# Designing a minibinder against a DUF3718 domain

Our target was a DUF3718 domain-containing protein from Thalassotalea.

Target sequence: MKTLLLTLSLTTTGFLTLLTNHVQATPMDSYLEKSLIAVCKSTMKGNLLNFSRTLKYYHLTDKTIANGLVCNGSEVTEFARKHGAYKIANRLDKHLHSSTSITDIAAVNKMSITFKE

Starting binder: SEREEILEEFEKIYDKADENIEEYLESGKAEEALMERIKLMRKLLADDKGDQKVLDLYAKEVESGKLSDEQKKFILENLREVFEDIKQ

The two are predicted to dock like this:
Amino acid sequence: MKTLLLTLSLTTTGFLTLLTNHVQATPMDSYLEKSLIAVCKSTMKGNLLNFSRTLKYYHLTDKTIANGLVCNGSEVTEFARKHGAYKIANRLDKHLHSSTSITDIAAVNKMSITFKE
Amino acid sequence: SEREEILEEFEKIYDKADENIEEYLESGKAEEALMERIKLMRKLLADDKGDQKVLDLYAKEVESGKLSDEQKKFILENLREVFEDIKQ
Repeated sequence: MKTLLLTLSLTTTGFLTLLTNHVQATPMDSYLEKSLIAVCKSTMKGNLLNFSRTLKYYHLTDKTIANGLVCNGSEVTEFARKHGAYKIANRLDKHLHSSTSITDIAAVNKMSITFKE
Repeated sequence: SEREEILEEFEKIYDKADENIEEYLESGKAEEALMERIKLMRKLLADDKGDQKVLDLYAKEVESGKLSDEQKKFILENLREVFEDIKQ
């Protein structure tokens, strides 16, 4: 008896709380945007250790960045080359289409960010 | 080549680092292991002034004695990732 009432109350309250999604996934999350701007900035600086530190700090992978990031209108690998960051470009080239899954490649949405260089 | 000889030296140290991270953390020798690896990475990245600044930051943080075990592991792993990228 008491257990049934507690279960009903918990279920109703818990589901309403869990179902109140305040976030529409259309706009980019502010933390994600901050992290991607940091990656773009570290890319253009061309310092391999700093770039690696930036990715690791934000828990981003070379695969995700190489295949998905657009910096100020350029794909990140091209952005690196435009700024003379050839060590970064070469690192990112190793991860272009590194997935063997066509679904992963087709599902990669471009994450475009704009910032003042 | 000279570059290959330097990379072989680093490979011996970094192979041990993966197995030894837990022992370094438990024994309190992780700071010494970090400083040794920072010193060698300065040689590998000698021509990269920006990365010398990152290595200076790491050395300062290690010498502060204030790094957590997770922060020490973060630095060890980052140095290893860069070494593996340079090796190829």

Every structure and binding outcome here is a computational prediction, and none comes from an assay.

## The binder's loop and helix 5

We began with D48S+E77D, which was predicted to lower binding sharply. The binder's D48 had hydrogen-bonded to target N47, and its E77 had formed a salt bridge with target K56. Shorter side chains might have fallen short of either partner, but the mutant had no reliable placement in which to check. We kept the starting design.

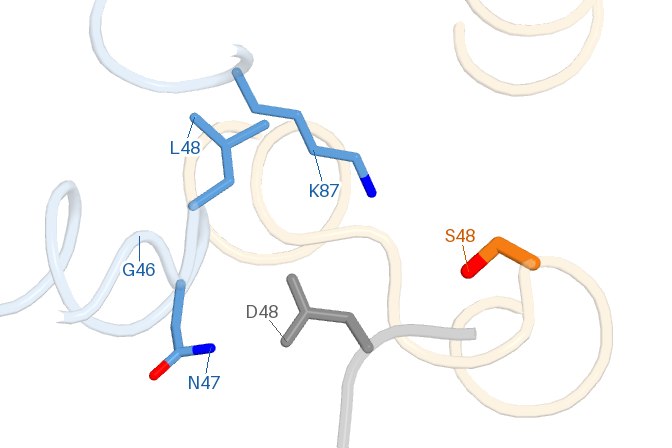
D48S laid onto the earlier pose near target N47 and K87, with the old side chain gray, the new one orange and target residues blue. Throughout, dashed lines are the polar contacts of just the one model drawn; the text counts only contacts that most of the models share.

With N78Y+D85Q, the binder was expected to hold the target far more loosely. Its N78 had hydrogen-bonded to target S52 and the backbone of R53, while its D85 had paired with target K94. Tyrosine may have crowded the first site, and glutamine removed the charge at the second. The model could not settle on a complex.

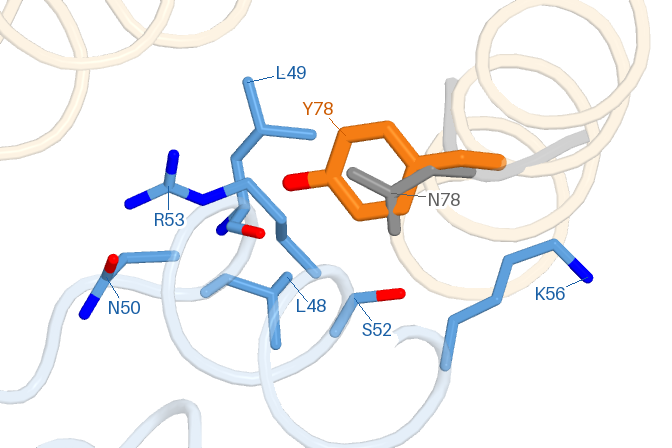
N78Y superimposed on the earlier pose, beside target S52, R53 and K56.

For Y58A+D85T, the computed consequence was a large loss. Alanine removed the binder's ring from against target R53, and threonine could not replace the salt bridge to target K94. Either could have mattered, and the docking was too uncertain to say more.

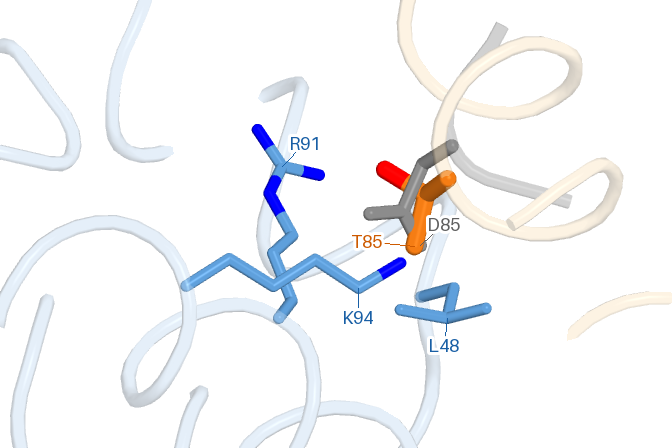
D85T with target L48, R91 and K94.

## Around target L48 and L49

Once L45R+D85L was introduced, the design became a much weaker binder in the prediction. The binder's L45 had rested on target L49, so arginine put a charge at a hydrophobic contact, while leucine took away the acid facing target K94. Both were plausible liabilities, though no trustworthy complex emerged.

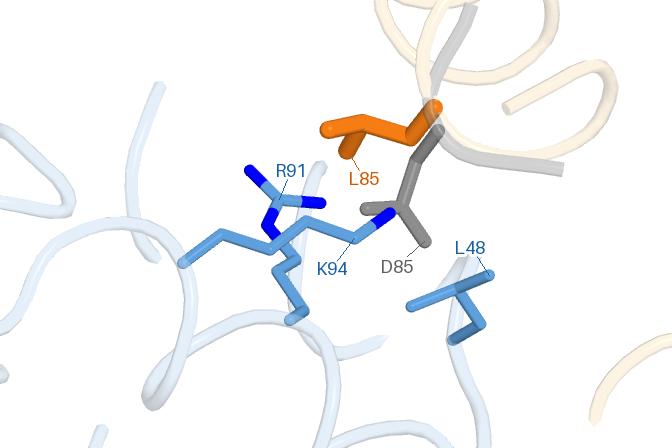
D85L placed on the earlier pose, near target L48, R91 and K94.

Under L45F+N78V, the modelled interface became far stronger. Where the binder's leucine had touched only target L49, F45 reached L48 too. V78 gave up asparagine's hydrogen bonds but still lay against target R53 and K56, and binder D48 gained a salt bridge to target K87. Broader hydrophobic contact may have outweighed the lost polar bonds, although we could not divide the credit. This mutant became the running best.

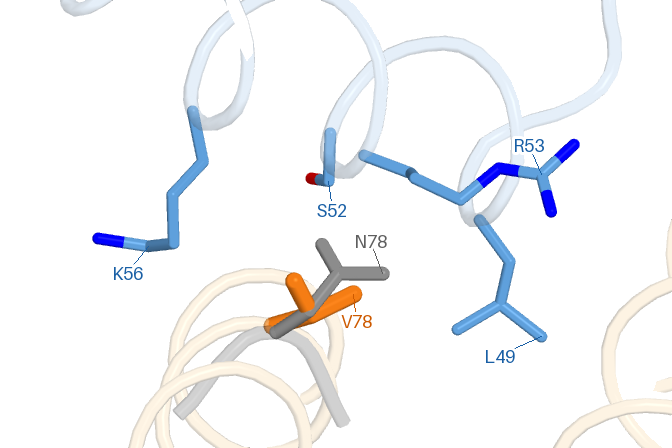
N78V among target L49, S52, R53 and K56.

Introduced into that design, F45M+D51Q produced a large predicted loss, and we dropped it. Look at what binder D51 had been doing: it hydrogen-bonded to the backbone of target L48, L49 and N50, at the start of a helix. Exposed backbone NH groups there suit a carboxylate, and neutral glutamine may have served them poorly. Methionine also removed the binder's ring at 45. The new contacts could not be determined.

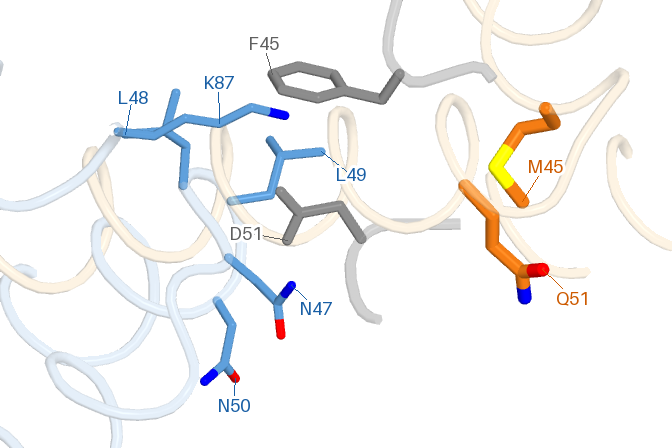
D51Q and F45M overlaid on the earlier pose, by target N47, L48, L49 and N50.

Next, F45Y+Q88Y lowered computed binding greatly. It added a hydroxyl to the binder's ring beside target L48 and L49, and put a bulky aromatic where the terminal Q88 had touched target K94. With no dependable structure, the cause stayed open.

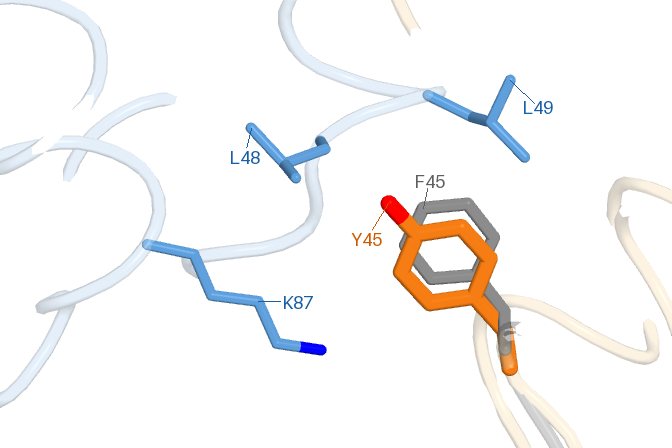
F45Y set onto the earlier pose, near target L48, L49 and K87.

With F45Y+V54R, the binder was predicted to bind about as before, but in a different pose. Its F45 had lain on target L48 and L49, and its V54 on L49 and N50. Now Y45 met target H59, while R54 lay against target Y31 and Y57 and hydrogen-bonded to the Y57 backbone. So this told us little about whether the original site could accept either residue. The running best stayed.

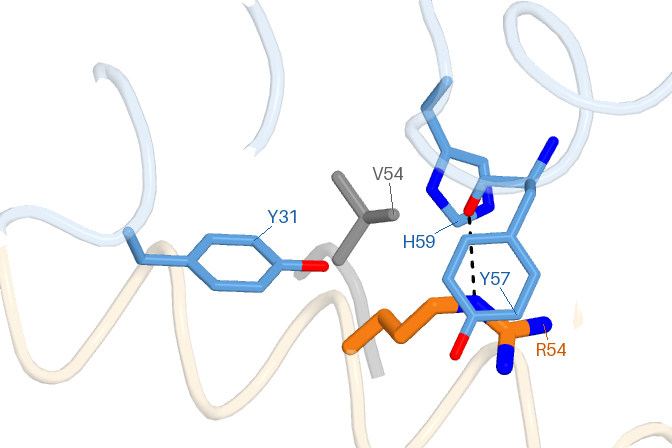
V54R with target Y31, Y57 and H59, the old binder laid onto the new pose.

## The binder's acids and the target's basic face

The modelled effect of D51K+E81Q was a steep fall in binding. Lysine reversed the binder's charge at the start of the target helix, and glutamine removed its salt bridge from 81 to target K56. A more positive binder probably suited this basic surface badly, but the model offered no credible arrangement to inspect.

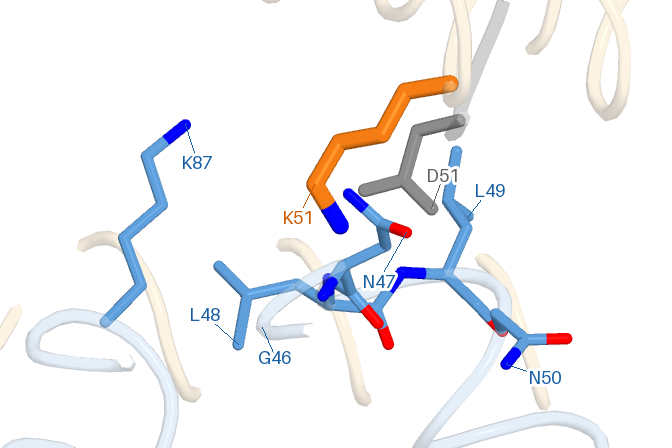
D51K laid over the earlier pose, beside target N47, L48, L49, N50 and K87.

E81N+Q88M likewise made for a far weaker predicted binder. Again the binder lost its acid opposite target K56, this time while methionine replaced the glutamine touching target K94. Its position on the target became uncertain, and we could not pin that on the charge alone.

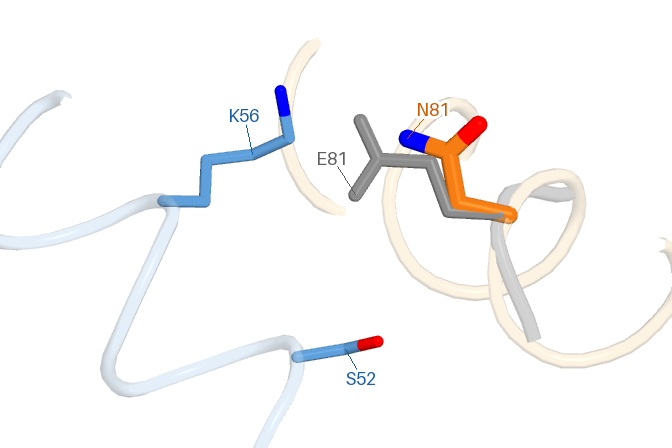
E81N mapped onto the earlier pose, with target S52 and K56.

Under Y58F+D85E, the computed interface grew stronger. The binder's F58 still lay against target R53, suggesting that the hydroxyl was dispensable. E85 kept the salt bridge to target K94 and the contact with R91, and newly reached L48, although binder F45 lost touch with L49. Unlike the earlier replacements at 85, glutamate added length while keeping the charge, which may have helped. Both mutations went into the running best.

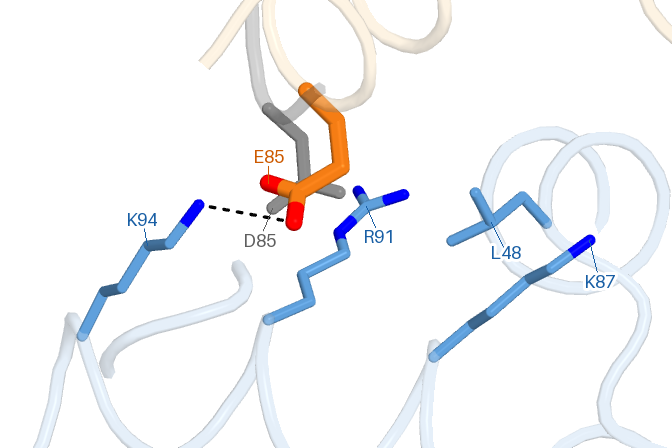
D85E with target L48, K87, R91 and K94.

Adding A46P+V78N produced a large loss in predicted binding. Back at binder position 78, asparagine recovered its hydrogen bond to target S52, and binder E81 gained bonds to target S52 and R91. Notice that more polar contacts did not mean a better design. Perhaps valine suited the site better, or perhaps proline strained the binder's loop, although position 46 had no lasting target contact in either form. We retained A46 and V78.

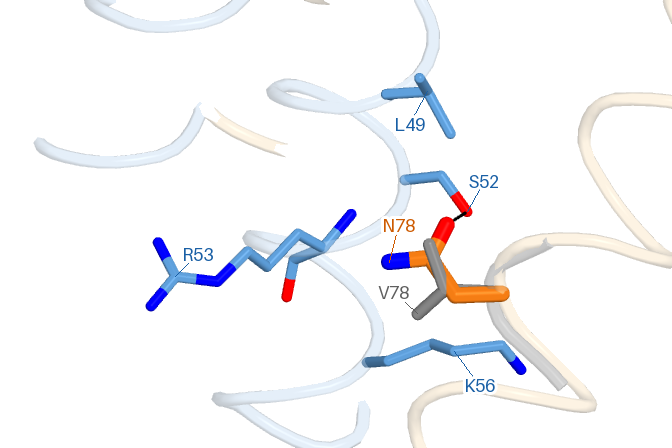
V78N beside target L49, S52, R53 and K56.

Then E85W+I86F lowered modelled binding. The binder's W85 lay against target L48, K87 and R91, and F86 rested on L48, which isoleucine had only grazed. But the salt bridge to target K94 was gone, as was binder V54's contact with L49. The added rings apparently did not make up for those losses, and we left them behind.

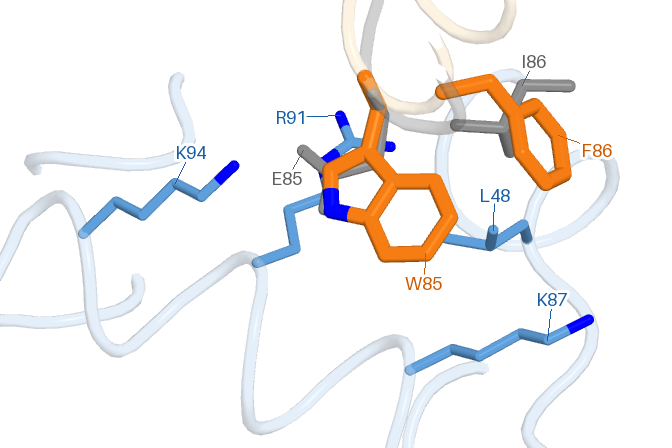
E85W and I86F with target L48, K87, R91 and K94.

With D51E+E81M, the binder was expected to hold the target about as before. Its E51 kept the backbone bonds to target L48 and L49, lost the one to N50, and gained a salt bridge to K87. M81 exchanged the salt bridge with target K56 for packing against S52 and K56. Gains and losses may have cancelled, but an acid at 81 was evidently not indispensable. The running best was unchanged.

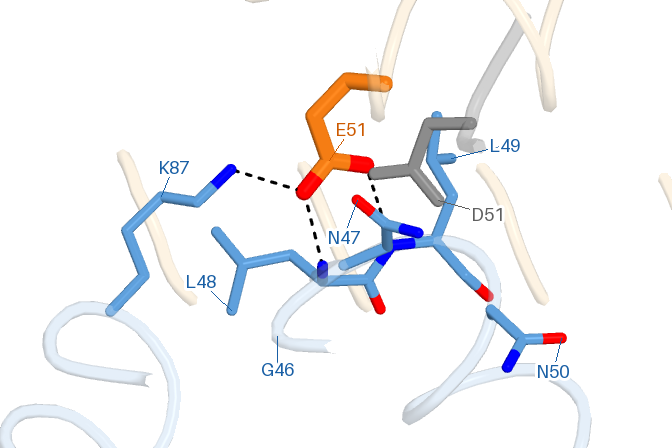
D51E near target N47, L48, L49, N50 and K87.

## Along target R53 and K56, and beyond

The prediction for F74L+E81D was a gain. The binder's L74 touched target R53, K56 and Y57, just as phenylalanine had. D81 traded the K56 salt bridge for one with target R91 and hydrogen-bonded to S52, despite lying near the like charge of target D62. Elsewhere, binder D51 paired with target K87 while losing its N50 backbone bond, and binder F45 regained L49. The smaller side chains may have let the binder settle differently. We carried both forward.

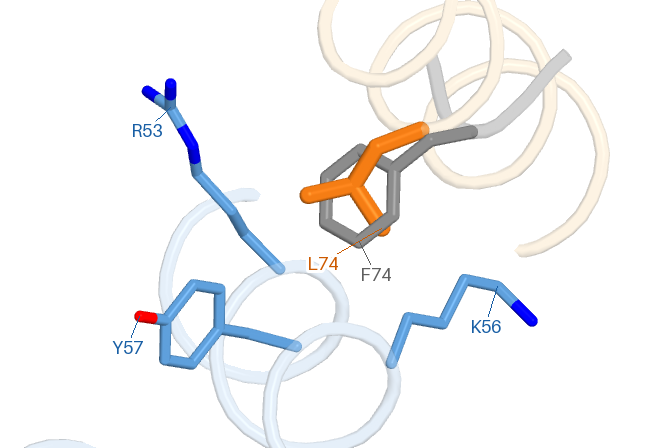
F74L against target R53, K56 and Y57.

Once D48S+L67A was introduced, the design became a far weaker binder by computation, and we rejected it. The binder's D48 had paired with target K87, whereas S48 found no steady partner. The pose shifted, and binder D51 lost K87 too. Both mutants containing D48S had now fared badly, which pointed toward that acid. Still, L67A, though away from the target, might have disturbed the binder's fold.

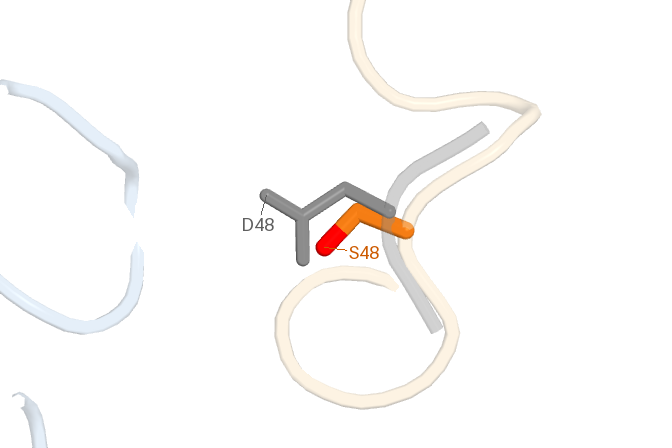
D48S with the old binder laid onto the new pose, and no target residue close enough to draw.

Under Y14A+E61L, the predicted interface was neither clearly stronger nor weaker. Binder position 14 had no persistent target contact before or after. Leucine at 61 gave up a salt bridge to target R53 without replacing it, so that pairing seemed to contribute little. We kept the running best.

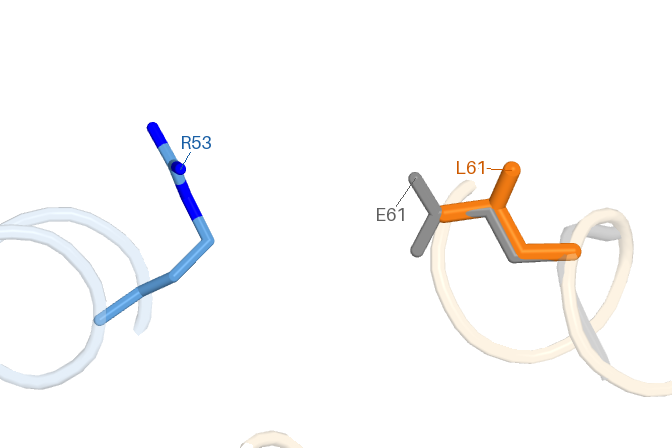
E61L and target R53.

## What this target asks of a binder

The best design overall carried L45F+Y58F+F74L+N78V+E81D+D85E. It was predicted to bind far better than the start, with a confidently modelled interface.

Final binder: SEREEILEEFEKIYDKADENIEEYLESGKAEEALMERIKLMRKLFADDKGDQKVLDLFAKEVESGKLSDEQKKLILEVLRDVFEEIKQ

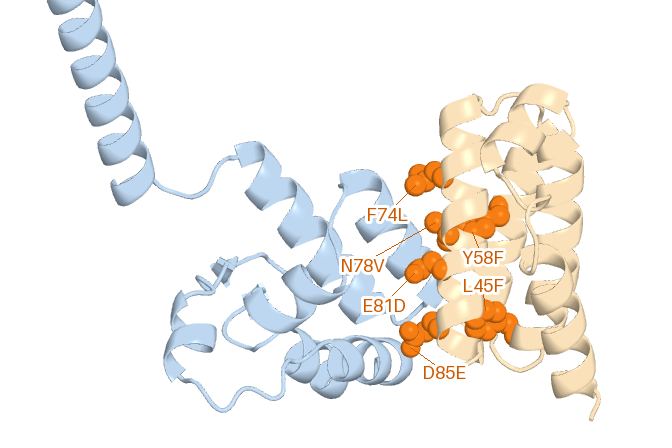
The whole final complex, with the target pale blue, the binder pale orange and side chains that differ from the start as orange spheres.

So what did the predictions favor? First, hydrophobic cover for target L48 and L49, supplied by the binder's F45, V54, L55, F58, V78 and V82. Along target R53, K56 and Y57, they favored modest nonpolar side chains, with leucine at binder position 74 and valine at 78, plus a ring at 58 against R53.

Second, they favored well-placed acids on the binder: D48 facing target K87, aspartate or glutamate at 51 meeting the backbone of target L48 and L49, and E85 reaching target K94. D81 served the best design by contacting target S52 and R91, though methionine was tolerated there alongside D51E. Binder E61 appeared optional.

The predictions argued against removing the acids at binder positions 48, 51 or 85, against a positive charge at 45 or 51, and against adding bulky rings at 78, 85 or 86. Because every mutant carried a pair of mutations, these preferences remained inferences from combinations, with no single mutation shown to be responsible.